# Reading the interface between a minibinder and an acetyltransferase

The starting design is a 94-residue minibinder against the [ribosomal protein bS18]-alanine N-acetyltransferase of an Oscillospiraceae bacterium. Every structure and binding outcome here is computed, not measured.

Target: MHSNHIEALARLEEECFSEPWSFESLANELYNPIAVFYVAEFDGEVCGYAGMHHIVDECYVTNIAVTKKHRRKGVATHLLKKLIAYAKEHDCSLITLEVRKSNTAAIGFYESNGFETEGERRDFYRNPTENALIMTLRF

Starting design: MKIKLFGRSRSKYSDKLRRVKKIFKKAEREKLAGRFEDEEEVLLELVEEIKEVAIDDLSDDEMEVISAMFLLFGRRNNFDEEAVEKFLRKLLEN

Co-folded model of the target and the binder:
């Protein structure tokens, strides 16, 4: 991954999240030995990314983000399917994530891809403070 | 549209890393069961148990993976970042 990809990812983070990853954190993720992430490009421009951490038989989704320009065109679904395929290829038993309890669009997205809510973490998010749902796809 | 994999892919996990993952899972269960007074007690227990598994030499790769697991554990449990880094330094010291 080149530095211009990381700049594009940093801009995408600021577009999508109230607590975006910094440029430095994104750059460091390249060297994280448990990190798996996919970058989607359209006409040579970054249009989305999805990342997770792979630990032995489990995967923990970190972020899925798509630029406003390319939303509702299936980019997020394709990226999520890449994460799921990676987990299956590496004999994982599950892929799991946290999502803001109020984020009904993301919850619906994960449900349509076979994820189920399995729990809740109190006050997991900040800005504002909010519970997280734990959503898991089991293989 | 073109989707490319980035980052370091792992094809397998060593027996030591599998044992360390079990230590993290046990700590998570015990924390949820209310067996710890605070986050520093959890982090101390992790350091002690991981050192027992890794008393022999860790490879550079294993040290990197355990460090990444430790940081992820802290984030998923909303532990204070400075506390997590303090105990990670204790883990990596000989």

The binder's first strand pairs with the target strand running from F37 to E41, and the following loop passes over target Y31, P33 and H54. Binder helix 1 offers lysines to the target's acidic D57 and E58, while helix 3 rests on target P33, I34, I55 and Y60. Each mutant is made from the current lead, the best design so far, and compared with it.

## Mutant 1: K2H

Binder K2 makes a backbone hydrogen bond with target E41. The swap to histidine leaves predicted affinity about the same, so the starting design stays. H2 keeps the bond, which probably depends little on the side chain.

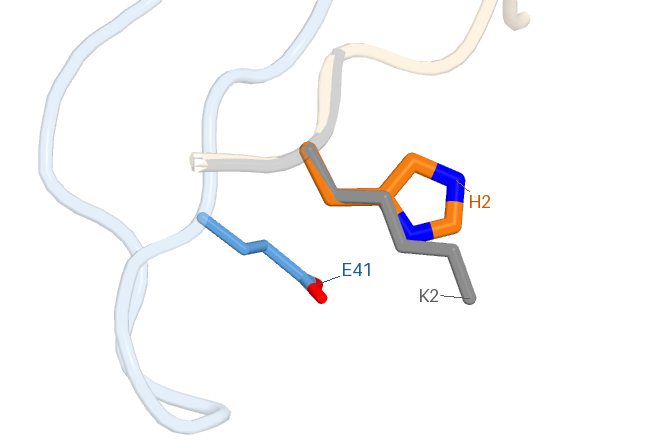
K2H beside target E41, with the old side chain gray, the new one orange and the target blue. Only one of the repeated predictions is pictured each time, with dashes for its possible hydrogen bonds; a bond that most other predictions lack is treated as absent in the text.

## Mutant 2: R10E/R76S

The backbone of binder loop residue R10 bonds to target Y86 and H90. In helix 3, R76 lies on target Y60 and pairs with E98.

These swaps render the binder far less potent in the prediction. E10 only grazes the target, and S76 has just a backbone bond to target R121. Lost packing and charge pairing may be responsible, though the two swaps cannot be separated.

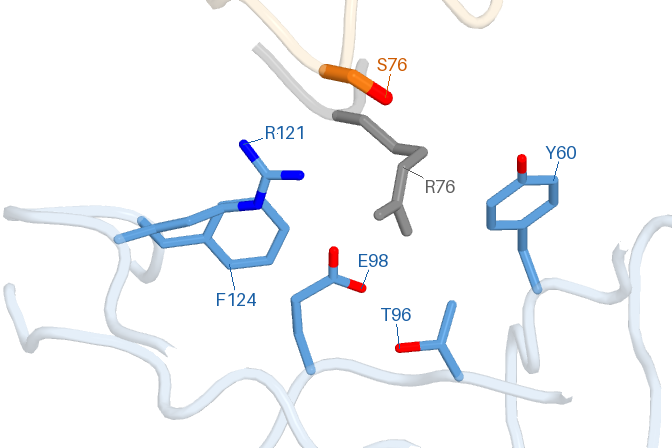
R76S with target Y60, E98 and R121.

## Mutant 3: F6I/V65T

On the binder's strand, F6 touches target M1, F37 and V39. In helix 3, V65 rests on target P33.

The prediction places this mutant above the current lead, and both swaps carry forward. I6 adds target L30 to its contacts, binder R8 gains a backbone bond to that residue, and T65 only brushes the surface. A branched side chain may fit position 6 better, but neither swap is tested alone.

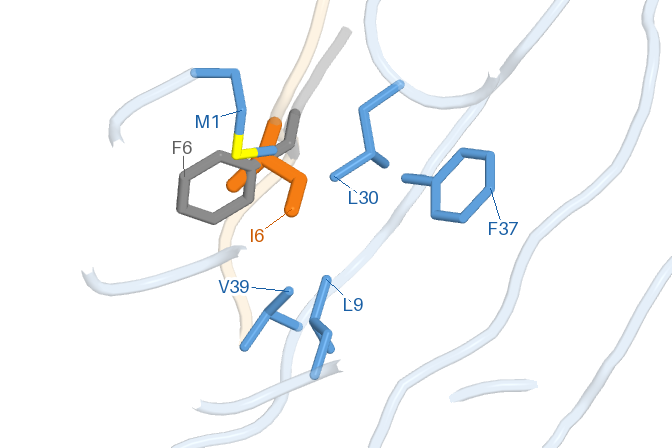
F6I among target M1, L30, F37 and V39.

## Mutant 4: I3W/R8V/Y13V/R76Y

Binder I3 nestles among target Y38, A40, H78, L79 and K82. In the loop, R8 holds target L30, Y31 and P33, and Y13 covers H54 through V56. Binder R76 pairs with target E98.

Predicted affinity is greatly diminished. W3 loses target Y38, V8 and V13 lose their hydrogen bonds, and Y76 cannot form the salt bridge. Several anchors seem to weaken together.

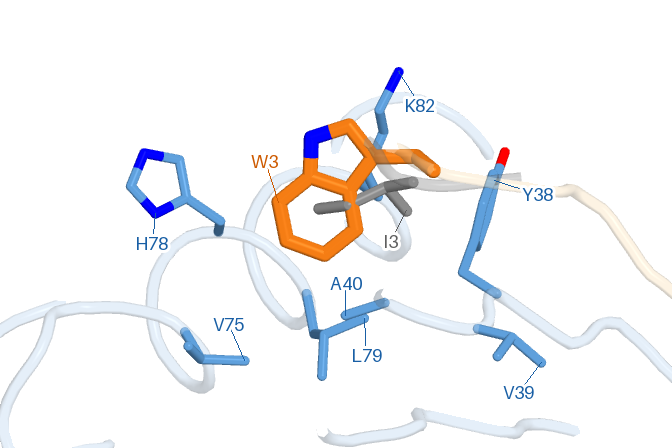
I3W with target Y38, A40, H78, L79 and K82.

## Mutant 5: I6L/L32W

Binder I6 touches target M1, L30, F37 and V39, while L32 in helix 1 has no lasting contact. Together, the swaps decrease predicted affinity.

L6 now leans on only target H5 and V39, W32 finds no partner, and binder R8 lets go of target L30 and Y31. In this setting, the end of the strand may sit less snugly.

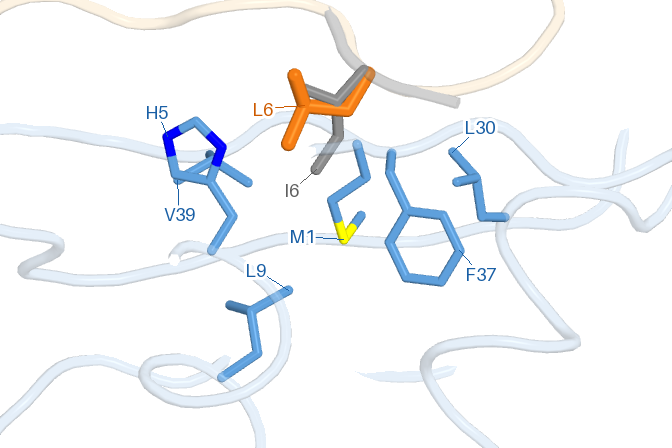
I6L with target M1, H5, L30, F37 and V39.

## Mutant 6: K21M

Binder K21, in helix 1, lies across target I55 and V56 and forms salt bridges with D57 and E58. Methionine renders the modelled binder less potent.

M21 preserves the hydrophobic packing but loses both bridges, suggesting that positive charge helps beside this acidic patch.

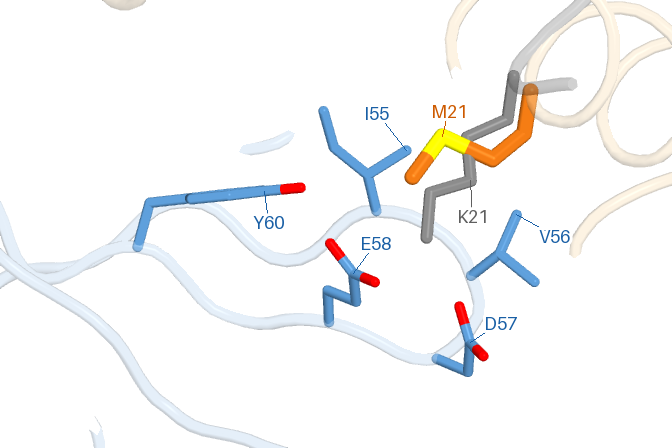
K21M beside target I55, V56, D57 and E58.

## Mutant 7: K21Q/E28A/A68G/R75A

Binder K21 bridges the acidic pair, and A68 in helix 3 sits on target P33 and I34. Binder E28 and R75 merely skim target R121 and F124, respectively.

The prediction puts this mutant below the current lead. Q21 offers a hydrogen bond to target D57 in place of the salt bridges, and G68 gives up most of its packing. Either loss could matter, as could glycine's tendency to loosen helices.

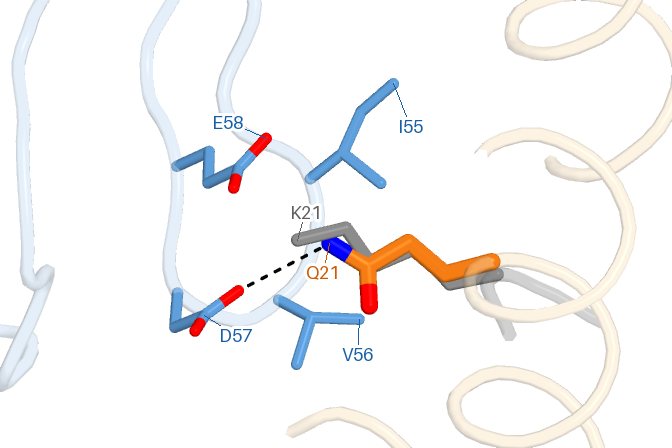
K21Q with target I55 through E58.

## Mutant 8: M1I/R8K/R10K/L72M

Binder M1 touches target A40, V75 and H78, while R8 and R10 bond to the target backbone between L30 and P33. In helix 3, L72 covers target I34, H53, I55 and Y60.

Computed affinity is diminished. K10 and M72 keep the old contacts, but I1 and K8 make only glancing ones, so those two are the likelier causes.

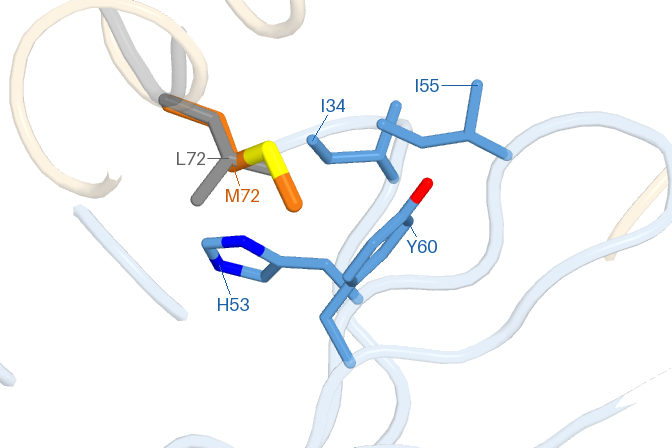
L72M among target I34, H53, I55 and Y60.

## Mutant 9: I6L/K21A

Binder I6 occupies the patch around target L30 and F37, and K21 pairs with target D57 and E58. These swaps do not appreciably alter predicted affinity, and the current lead stays.

L6 touches target M1, H5 and V39. A21 loses both bridges, but binder K25 picks up target D57, which it does not do with K21M. That substitute charge may compensate, although the contacts do not fully explain the tie.

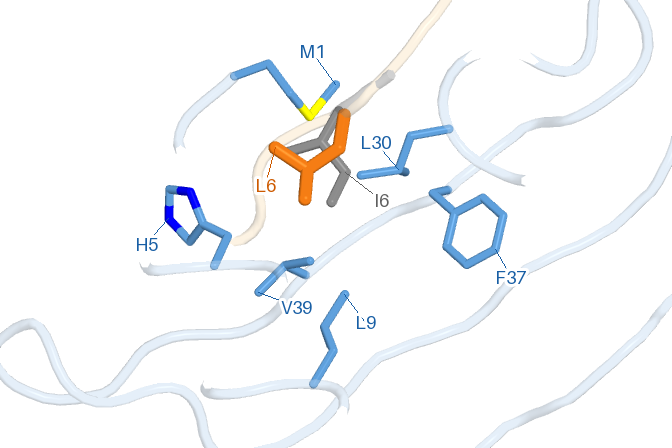
I6L beside target M1, H5 and V39.

## Mutant 10: M1L/K4Y/Y13F/E82K

Binder M1 rests on target A40, V75 and H78, K4 pairs with target E41, and Y13 bonds to the backbone of target H54. E82, in helix 4, has no steady contact.

The combination is predicted to render the binder far less potent. L1 retains only target H78, Y4 loses the salt bridge, and F13 touches only target V56. The loop also rearranges, so the cost is probably shared.

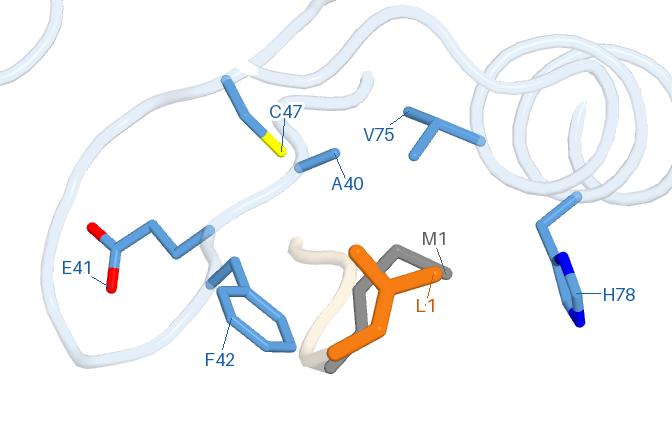
M1L with target A40, V75 and H78.

## Mutant 11: R8W/A68E

Binder R8 bonds to target L30 and Y31, while the small A68 fits against target P33 and I34. Modelling places this mutant far below the current lead.

W8 makes little contact, and binder Y13 loses target H54. E68 gains a hydrogen bond to target N32 but sits near target E29. Charge repulsion and a displaced loop are both plausible causes.

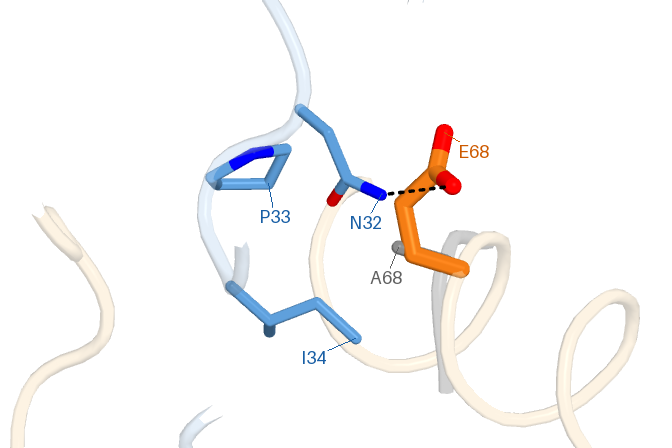
A68E against target N32, P33 and I34.

## Mutant 12: G7Y/K25R/L72N/N78I

Binder G7 grazes target L30, and K25 pairs with target E58. L72 covers the patch around target I55, and loop residue N78 bonds to the backbone of target D123.

Expected affinity falls. Y7 gains extensive contacts, R25 keeps its bridge, N72 bonds to target H53 while shedding packing, and I78 trades its bond for contact with target F124. With such mixed changes, no clear cause emerges.

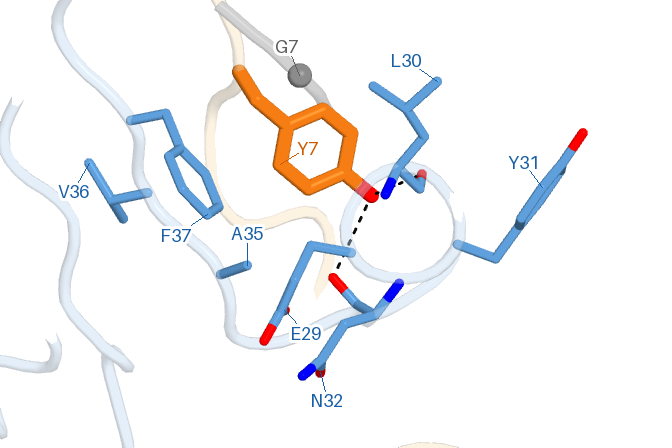
G7Y among target L30, N32, A35 and F37.

## Mutant 13: I6P/R76L

Binder I6 shares a backbone bond with target F37, and R76 forms a salt bridge with target E98. The swaps decrease computed affinity.

P6 loses the bond and nearly all its packing, while L76 keeps only target Y60. Proline has no backbone NH to donate, so broken strand pairing probably contributes.

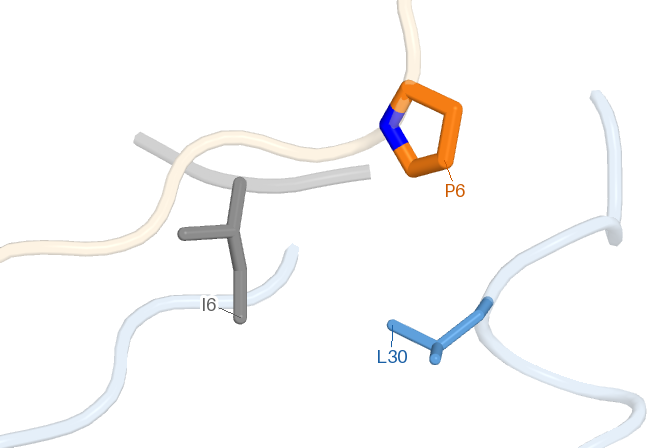
I6P near target L30, with the old binder laid onto the new pose.

## Mutant 14: A68F/M69E

In binder helix 3, A68 touches target P33 and I34, and M69 touches target I55. This pair renders the binder less potent in the model.

Both new residues still make contact, but binder L72 loses target I55 and K21 loses target D57. Extra bulk, or a charge against a hydrophobic surface, may unsettle the helix.

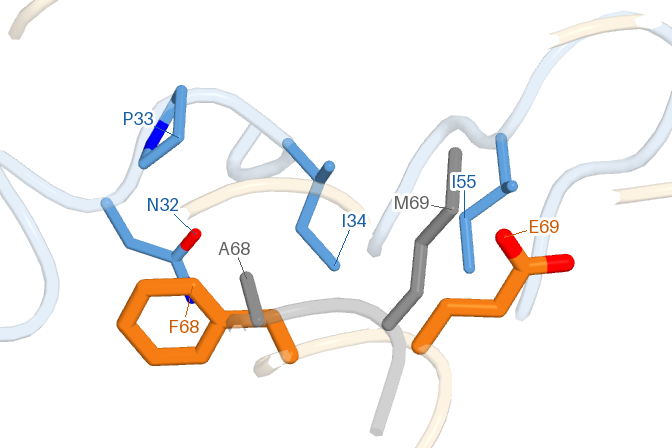
A68F/M69E with target N32, P33, I34 and I55.

## Mutant 15: Y13F/E82K

Binder Y13 lies along target H54 through V56 and bonds to the H54 backbone, while E82 has no regular partner. The prediction ranks this mutant below the current lead.

F13 keeps the packing but loses the bond, and the loop's contacts shift. Since K82 also stays clear of the target, the missing hydroxyl is the likelier cause.

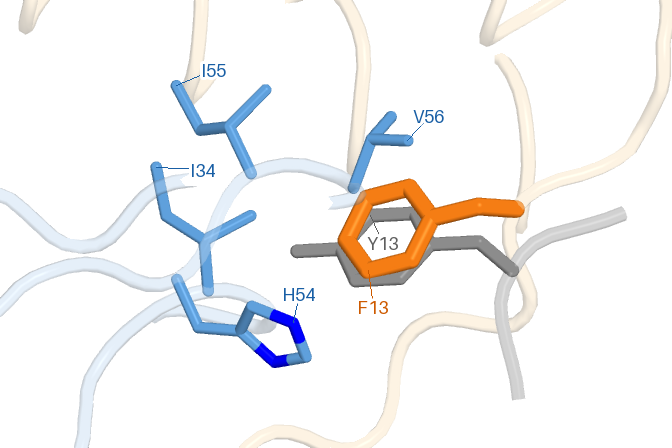
Y13F beside target H54, I55 and V56.

## Mutant 16: L72S

Binder L72 spans target I34, H53, I55 and Y60. With serine, predicted affinity improves, and this mutant becomes the current lead.

S72 hydrogen bonds to target H53, and binder N78 gains a bond to the backbone of target F124. Small size combined with polarity may help the helix settle, since N72 also bonds to H53 in a losing mutant. Binder R8 releases target L30 and Y31, so those contacts appear dispensable.

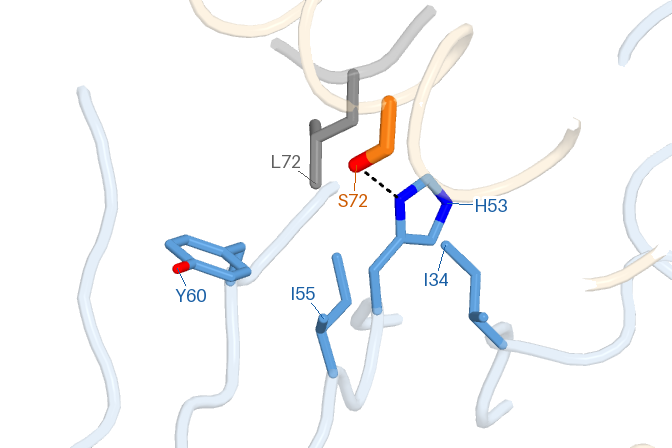
L72S with target I34, H53, I55 and Y60.

## Mutant 17: I6L/G7A/L32W/N78K

Binder I6 touches target L30, F37 and V39, and G7 skims A35 and F37. Binder L32 has no stable contact, while N78 bonds to and rests on target F124.

The swaps increase predicted affinity, and all four carry forward. L6 adds target H2 and H5, while A7 touches L30 and pairs with the F37 backbone. W32 lies on target R121 and F124, and K78 stays against F124.

I6L/L32W loses in mutant 5, where tryptophan finds no partner. Its value here probably depends on S72 or the accompanying swaps.

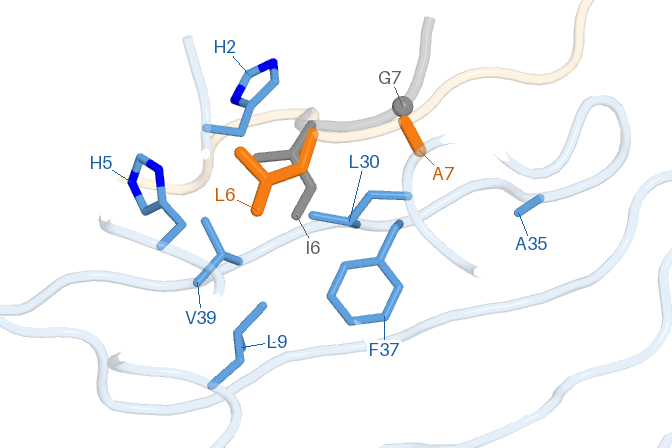
I6L/G7A among target H2, H5, L30, F37 and V39.

## Mutant 18: K4R/L5I

Binder K4 bonds to the backbone of target V39 and pairs with E41, while L5 touches target Y38. The swaps leave the modelled binder about equally potent, so the current lead stays.

R4 preserves lysine's interactions, and I5 adds target Y86. Both positions seem to tolerate similar chemistry.

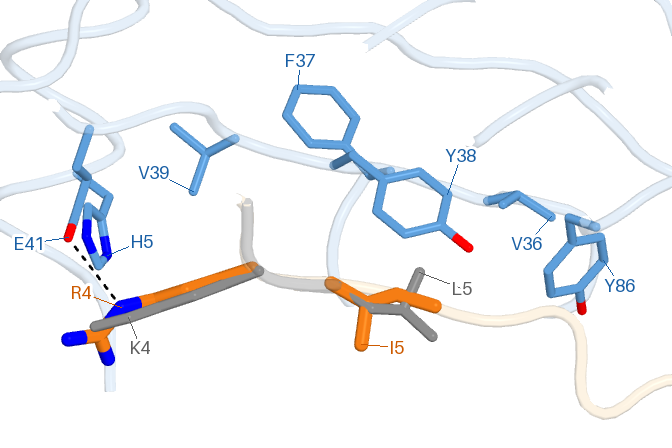
K4R/L5I with target Y38, V39, E41 and Y86.

## Mutant 19: K2V/A7K/E28I/R75A

Binder K2 and A7 make backbone bonds with target E41 and F37, respectively. Binder E28 pairs with target R121, and R75 now rests on target W21.

The prediction places this mutant below the current lead. V2 keeps its bond and K7 gains contacts, but I28 and A75 disengage. Those losses may outweigh the gains along the strand.

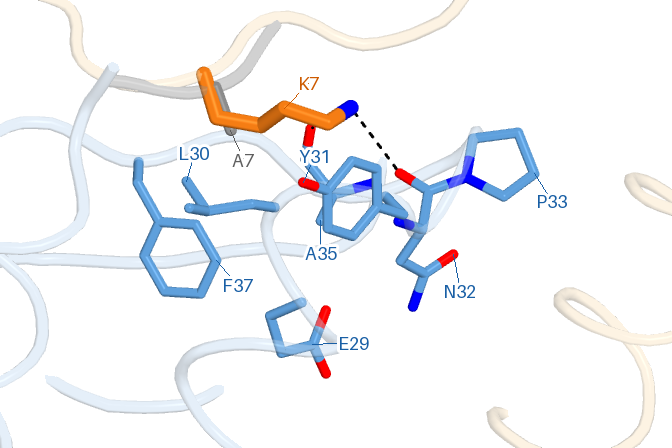
A7K among target L30, Y31, N32, A35 and F37.

## What this target wants from a binder

The best design is mutant 17, carrying F6L/G7A/L32W/V65T/L72S/N78K relative to the start. Its predicted binding is far better than the starting design's, and its interface is modelled with confidence.

Final design: MKIKLLARSRSKYSDKLRRVKKIFKKAEREKWAGRFEDEEEVLLELVEEIKEVAIDDLSDDEMETISAMFLSFGRRNKFDEEAVEKFLRKLLEN

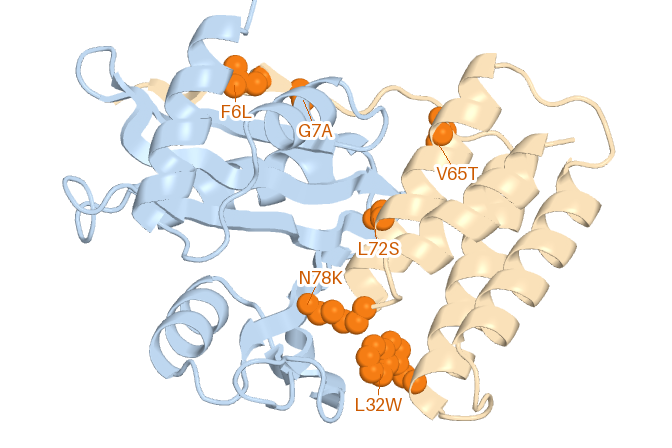
The final complex, with the target pale blue, the binder pale orange and side chains that differ from the start as orange spheres.

The predictions favor a binder strand paired with target F37 through E41, with aliphatic side chains at binder positions 3, 5 and 6. The best design has methionine at 1, a positive charge at 4 and alanine at 7. In the loop, Y13 supplies both packing and a hydrogen bond to target H54.

On the helices, they favor positive charge from binder positions 21 and 25 toward target D57 and E58, alanine at 68, a hydrophobic residue at 69, and serine at 72 facing target H53. Binder E28 and W32 extend the interface to target R121 and F124, though tryptophan gets there only in a suitable background.

The swaps to avoid, mostly judged from combinations, are proline in the strand, tryptophan at 3, bulk or negative charge at 68 and 69, and removal of the Y13 hydroxyl. Replacing R8 or R76 also always accompanies weaker predicted binding, although neither is tested alone.